Designing a minibinder against a replication region DNA-binding domain from Ferrimonas

How does a small protein hold a surface where greasy side chains lie beside positive charges? Covering nonpolar atoms frees water, but covering a charge is costly unless a partner replaces the water it loses. This is the problem posed by a mostly helical site on the Ferrimonas protein annotated as Replication region DNA-binding N-term, whose sequence here may be a single domain.

Target: MNQDILLALAKLHHQGHEVTLARLKGAATGRHPMPALIQAIKAYQADPQAVLAQLPLPETPPSPAPQQEDRLAQLERQVALLSARLEALEAKLR

Starting binder, 86 residues: SSPYEVLFNILVKDGIAEGKSRKEAEEEARRAIRYHRPDIEEDALELAAEAGVPAGERPSDAQILAVIAQFTPEQRKDFRELGRLQ

The two are predicted to dock like this:
């Protein structure tokens, strides 16, 4: 499932909102095709905990977060971490 | 025929193939289309805009058919089931 959709589902879940197509579109940052959004809602309704468990762990750098590095460098580290986790998951699913 | 008539016939056929009666399949298809129609039309306008096609206030039949064509058979099942559950 797309990461933007997963994050939008998590936001709605934590807010206690019913997950509807309109709310999911509003909570997502990008545009997603209707079939992908419907699949996500149906998967969430069937087992919310299983869907939310697909979220990557929050970025937790050991450094003092407000210092320094510009937002681009921090984002690049997040992308590298998520990419490594995705590769590990793909290796297990093969 | 209208793009929604095309969608209705596809959804009914899929429901019957899953073992529903024709009456059940038709009711499920009708509810799903009613439930999803505003989102189908919004997505049709958005898809056209991504393709660089200026869209009017309402999507054309071709633009609606393009959205319907994105669904695989499994995604059409999700479409019917989400519309049924509301």

All structures and binding effects below are computed estimates, which only experiments could confirm. Every edit is made in the binder, on the best design so far, called the parent. The parent stays unchanged unless a variant is said to replace it.

Variant 1. Problem: Gln75, in binder helix 4, packs against target Pro35 and Gln39 and hydrogen-bonds to the latter. What does p.Gln75Asn do? Solution: The variant is predicted to bind worse, and its placement on the target is uncertain. Asparagine keeps the amide but is one carbon shorter, so it may fall short of glutamine's partners.

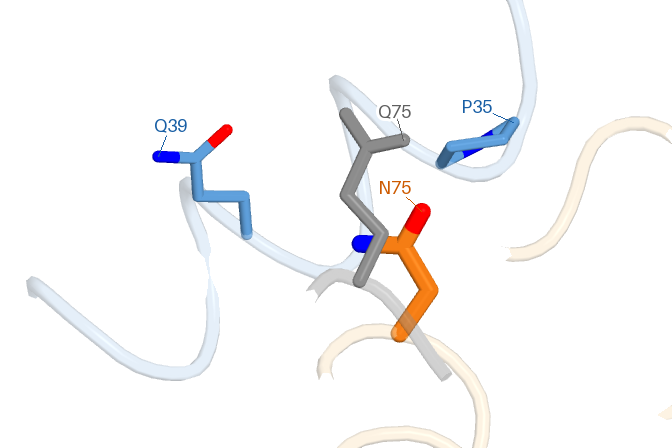
The edit p.Gln75Asn near target Pro35 and Gln39, with the old side chain gray, the new one orange and target residues blue. Here and below, any dashes link polar atoms that lie close in one sampled model; a bond that most other predictions lack is treated as absent in the text.

Variant 2. Problem: Binder Phe71, in a loop, rests on target Met34, Pro35 and Ile38, while Glu81 in helix 4 packs against and salt-bridges target Lys42. How do p.Phe71Lys and p.Glu81Asp fare together? Solution: Predicted binding is much weaker, with no reliable docking arrangement. A charge facing a nonpolar patch is a plausible cause, but so is the shortened acid, and the two cannot be separated here.

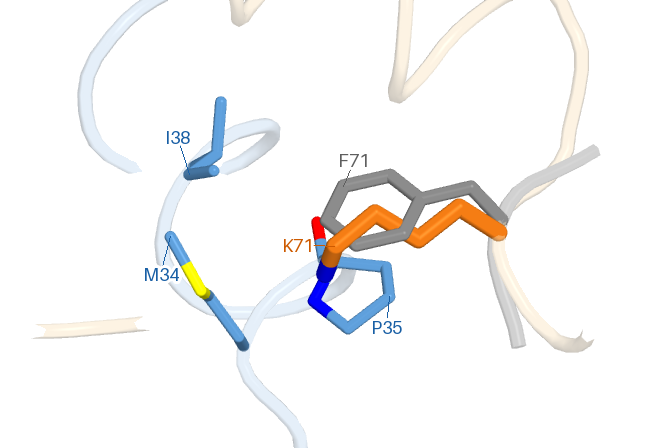
The edit p.Phe71Lys, laid onto the parent's pose, with target Met34, Pro35 and Ile38.

Variant 3. Problem: Leu47, in binder helix 2, only grazes target Arg31. What follows from p.Leu47Lys? Solution: The modelled interface deteriorates sharply, and the binder's position becomes uncertain. So faint a contact does not explain the loss. Lysine may repel Arg31, divert the binder's nearby acids or disturb the binder's own packing.

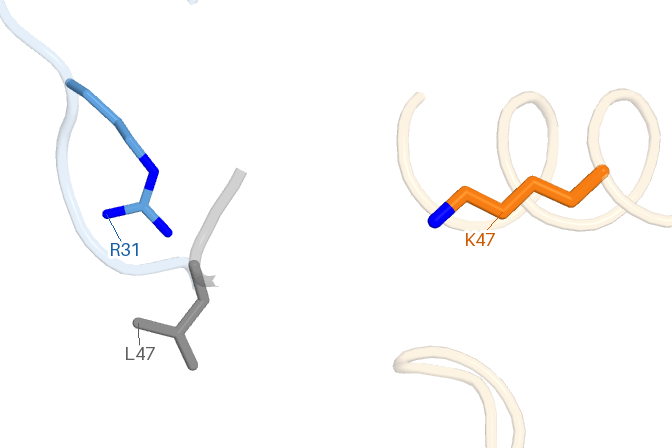
The edit p.Leu47Lys, laid onto the parent's pose, with target Arg31.

Variant 4. Problem: Binder Gln75 offers packing to target Pro35 and Gln39, plus a hydrogen bond to Gln39. How does p.Gln75Phe compare? Solution: It is inferior by the score and has no dependable pose. The ring cannot make that hydrogen bond and may be too bulky. Taken with asparagine, this suggests that glutamine's length and polarity suit the spot together.

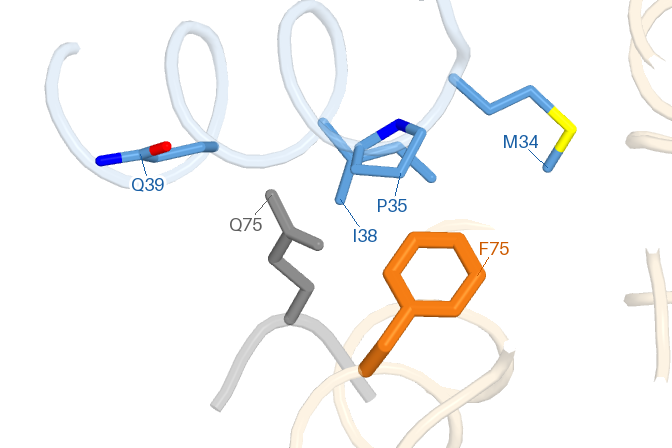
The edit p.Gln75Phe with target Met34, Pro35, Ile38 and Gln39.

Variant 5. Problem: His36, in binder helix 2, lies against target Met34 and Ile38. What is the effect of p.His36Tyr? Solution: Predicted binding is weaker, and no trustworthy placement emerges. The longer, hydroxyl-tipped ring may not fit the space histidine occupies, though there are no reliable new contacts to confirm this.

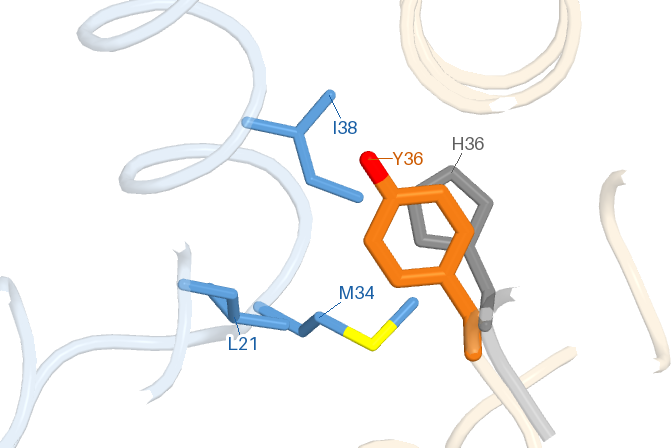
The edit p.His36Tyr with target Leu21, Met34 and Ile38.

Variant 6. Problem: Asp43, in binder helix 2, salt-bridges target Arg31 and packs on Met34. What does p.Asp43Glu change? Solution: The variant is predicted to bind far better and becomes the parent. Glu43 keeps both contacts and adds a salt bridge to target Lys25. Binder Glu46 also pairs with Lys25, while Glu42 loses that bridge and Asp39 leaves target Met34. The extra carbon probably gives the acid more useful reach, and glutamate generally suits a helix better than aspartate.

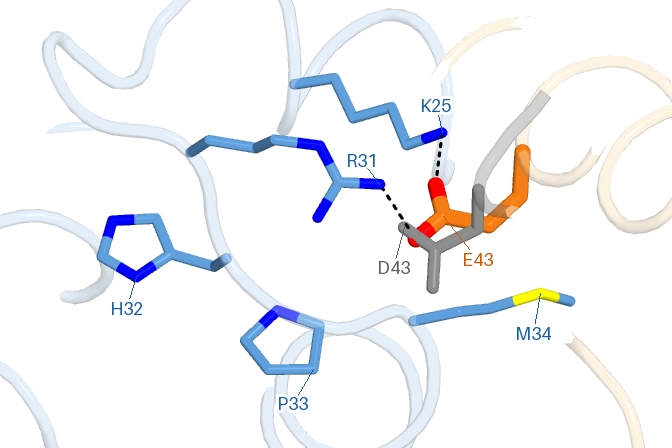
The edit p.Asp43Glu with target Lys25, Arg31, His32, Pro33 and Met34.

Variant 7. Problem: Binder Glu81 meets target Lys42 through packing and a salt bridge. How does this parent respond to p.Glu81Trp? Solution: The modelled interface deteriorates greatly, leaving the docking in doubt. The charge pair is removed, and in this parent the large ring apparently finds no settled contact to replace it.

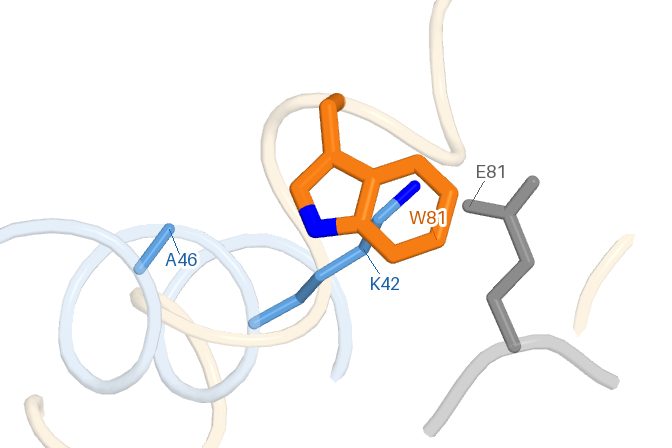
The edit p.Glu81Trp, laid onto the parent's pose, with target Lys42 and Ala46.

Variant 8. Problem: Asp78, in binder helix 4, also packs against and salt-bridges target Lys42. What happens with p.Asp78Asn? Solution: The variant is predicted to bind much worse and cannot be placed with confidence. Asparagine has nearly the same shape but no charge, which points to the attraction to Lys42 as the important feature.

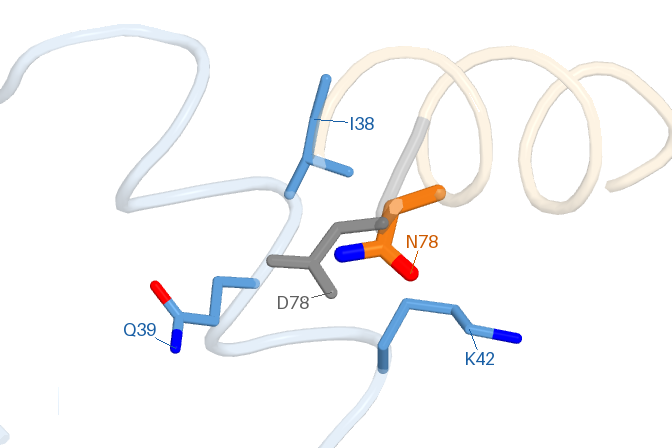
The edit p.Asp78Asn with target Ile38, Gln39 and Lys42.

Variant 9. Problem: In binder helix 2, Asp39 touches target Leu21, and Leu47 just brushes target Arg31. What comes of combining p.Asp39Phe and p.Leu47Ile? Solution: Predicted binding is stronger, and both edits pass into the new parent. Phe39 covers target Leu21, Ala22 and Met34, while Ile47 still hardly reaches Arg31. Binder Glu42 packs on and again salt-bridges target Lys25, and Glu43 gives up Lys25 but touches Pro33. Binder Asp78 loses its bridge to target Lys42. Replacing an acid with a ring on a nonpolar patch is an attractive explanation, but neither edit is tested alone.

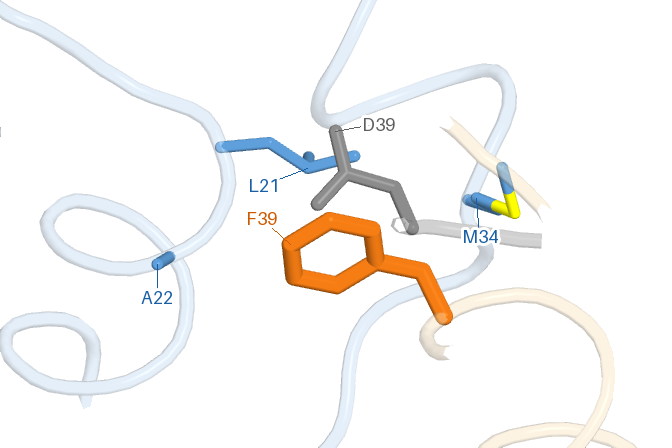
The edit p.Asp39Phe with target Leu21, Ala22 and Met34.

Variant 10. Problem: In the current parent, binder Glu81 salt-bridges target Lys42. What does p.Glu81Trp do in this setting? Solution: The modelled interface improves, and this variant becomes the parent. Trp81 spreads over target Ile41, Lys42 and Gln45, and binder Asp78 regains its bridge to Lys42, although Glu42 no longer packs on target Lys25. The broad ring seems to cover the target helix while Asp78 serves the charge. The same edit fares badly in variant 7, so the changes at binder positions 39 and 47 may steady a pose that accommodates it.

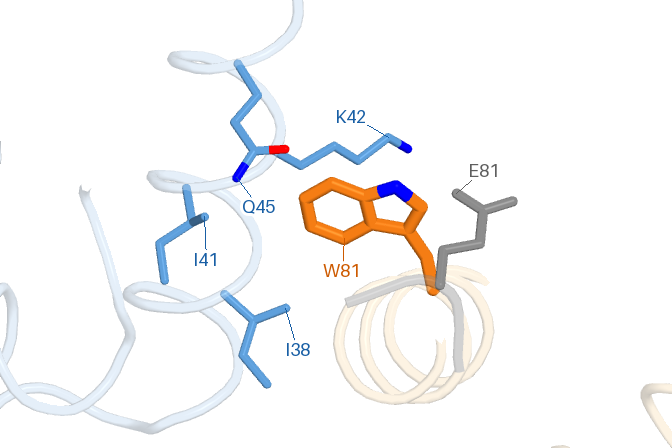
The edit p.Glu81Trp with target Ile38, Ile41, Lys42 and Gln45.

Variant 11. Problem: Binder Phe39 sits on target Leu21, Ala22 and Met34. How does p.Phe39Leu fare? Solution: It is predicted to bind worse. Leu39 touches the same residues, so the identity of its partners does not explain the difference. The larger, flat ring probably covers them more fully.

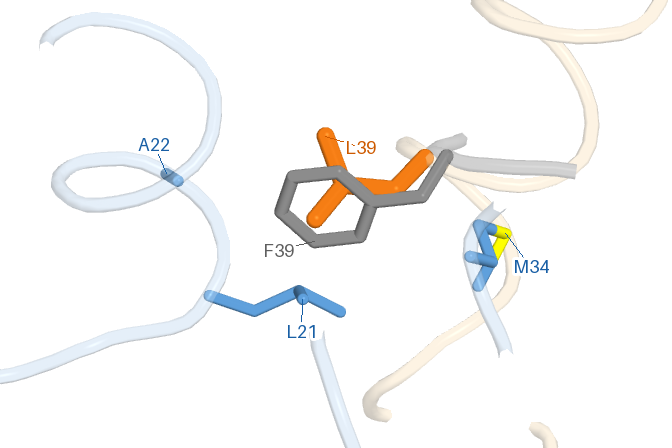
The edit p.Phe39Leu with target Leu21, Ala22 and Met34.

Variant 12. Problem: Binder Phe71 packs on target Met34, Pro35 and Ile38, and binder Asp78 pairs with target Lys42. What results from p.Phe71Leu with p.Asp78Ser? Solution: The variant is far inferior by the score, with no convincing pose. Losing the acid could be enough, as variant 8 suggests, so the result does not show whether leucine alone can replace the ring.

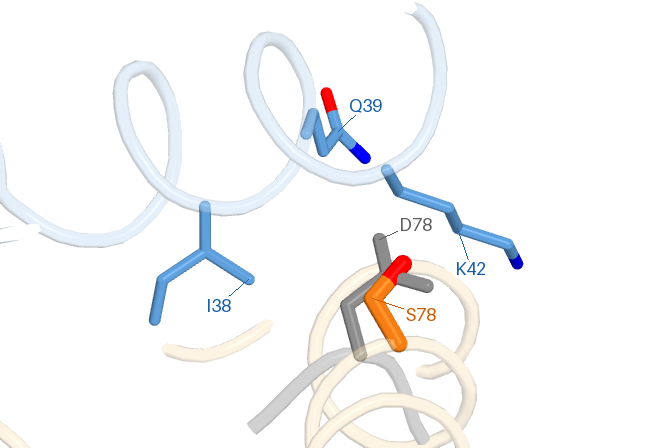
The edit p.Asp78Ser with target Ile38, Gln39 and Lys42.

Variant 13. Problem: Leu82, in binder helix 4, nestles against target Ile38 and Ile41. What does p.Leu82Phe do? Solution: Predicted binding is far weaker. Phe82 keeps Ile41 and reaches target Leu21 but leaves Ile38, and neighboring binder Trp81 loses its contact with Ile41. The ring seems to disturb a close fit even though its nonpolar chemistry matches the surface.

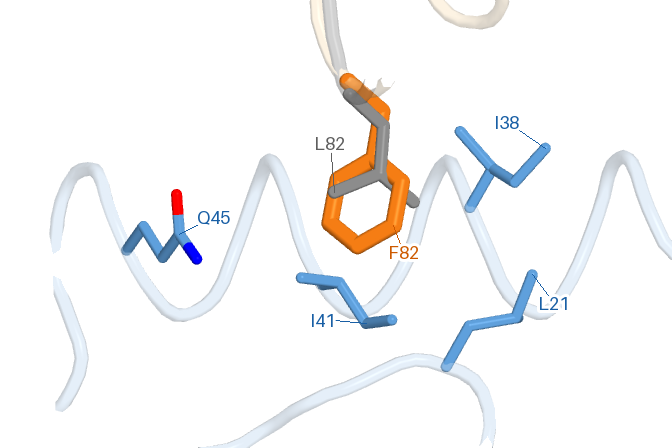
The edit p.Leu82Phe with target Leu21, Ile38, Ile41 and Gln45.

Variant 14. Problem: Glu50, in binder helix 2, lies along target Arg31 and salt-bridges it. What is the consequence of p.Glu50Ile? Solution: The modelled interface deteriorates markedly. Ile50 makes no lasting target contact, and the binder shifts. Binder Glu42 loses its bridge to target Lys25, and Glu43 loses both its bridge to Arg31 and its packing on Pro33. Glu50 thus appears to help hold the whole acidic face in register.

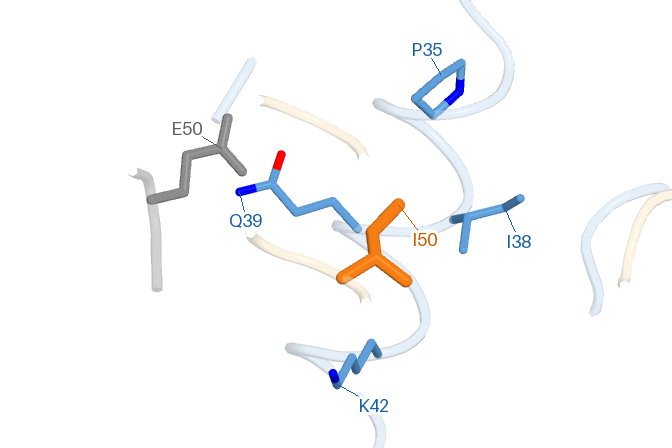
The edit p.Glu50Ile, with the parent laid onto the new pose, and target Pro35, Ile38, Gln39 and Lys42.

Variant 15. Problem: Binder Glu43 salt-bridges target Arg31, packs on Pro33 and hydrogen-bonds to the backbone of Met34. How does p.Glu43Phe compare? Solution: Predicted binding is about the same, and the parent is kept. Phe43 packs on target Lys25 and Met34. Binder Glu42 gains packing on Lys25, while Tyr35 loses its contact with target Leu21 and Glu46 its packing on Arg31. New nonpolar contact apparently offsets the lost polar bonds.

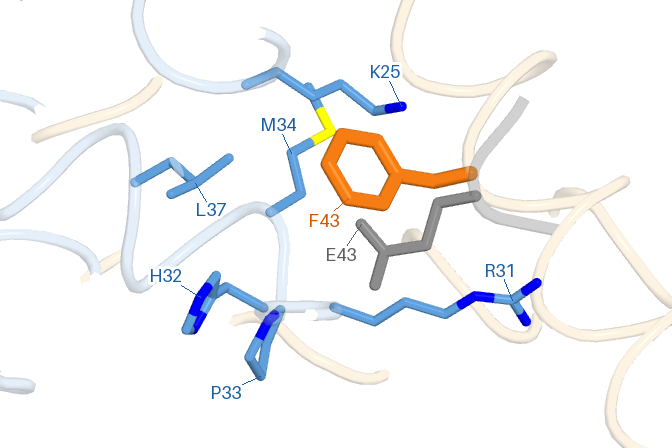
The edit p.Glu43Phe with target Lys25, Arg31, His32, Pro33, Met34 and Leu37.

Variant 16. Problem: With binder Glu43 still engaging target Arg31, Pro33 and the Met34 backbone, what does p.Glu43Ile do? Solution: The variant is predicted to bind far worse, and its pose is unreliable. Charge loss alone cannot be the reason, since phenylalanine is tolerated. Isoleucine is shorter and branches near the backbone, so it may supply neither glutamate's polar bonds nor the ring's packing.

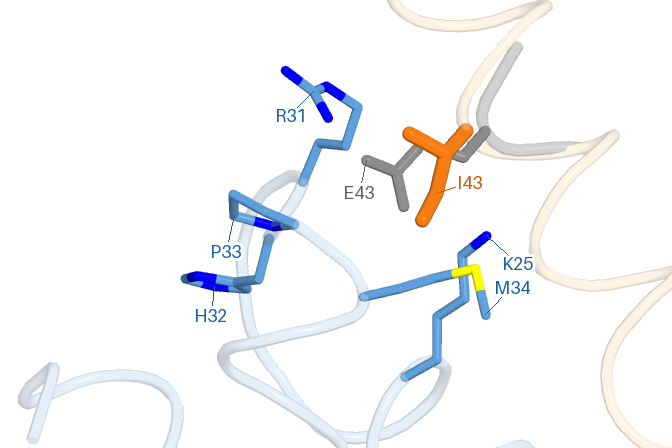
The edit p.Glu43Ile, laid onto the parent's pose, with target Lys25, Arg31, His32, Pro33 and Met34.

Variant 17. Problem: Binder Trp81 covers target Ile41, Lys42 and Gln45. What follows from p.Trp81Met? Solution: Predicted binding is much weaker. Met81 forms no persistent contact with the target. Its thin, flexible chain offers neither tryptophan's broad face nor glutamate's charge, which probably leaves it little to hold.

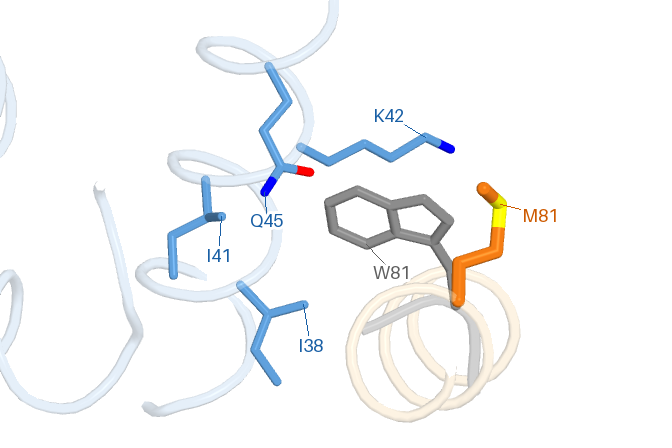
The edit p.Trp81Met with target Ile38, Ile41, Lys42 and Gln45.

The best design is variant 10, which carries p.Asp39Phe, p.Asp43Glu, p.Leu47Ile and p.Glu81Trp. It is predicted to bind far better than the starting binder, and its interface is modelled with confidence.

Final binder: SSPYEVLFNILVKDGIAEGKSRKEAEEEARRAIRYHRPFIEEEALEIAAEAGVPAGERPSDAQILAVIAQFTPEQRKDFRWLGRLQ

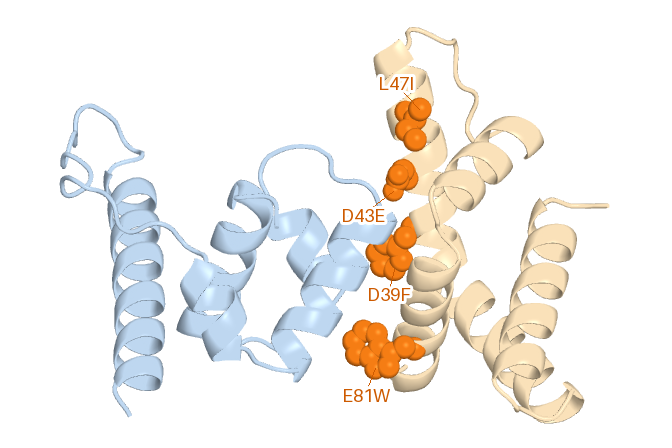
The whole final complex, with the target pale blue, the binder pale orange and side chains that differ from the start as orange spheres.

For this target, the predictions favor fitted nonpolar packing flanked by acids. Binder Phe39 covers target Leu21, Ala22 and Met34 and is preferred to leucine, with Tyr35, His36 and Ile40 packing alongside. Binder Phe71 covers target Met34, Pro35 and Ile38, though it is never varied alone, and Gln70 and Gln75 rest on Pro35. Against target Ile41, the predictions favor leucine at binder position 82 and a broad tryptophan at 81, the latter only once Phe39 and Ile47 are present.

On one flank, binder Glu42 and Glu46 pair with target Lys25, and Glu43 and Glu50 with target Arg31. Position 43 appears to need reach, accepting phenylalanine as well as glutamate. On the other flank, binder Asp78 pairs with target Lys42. The predictions argue against removing the acid at binder position 50 or 78, placing lysine at 47, using short side chains at 43, and trading Gln75 for asparagine or phenylalanine. They also discourage methionine at 81 and added bulk at 36 or 82, where fit seems to matter more than size.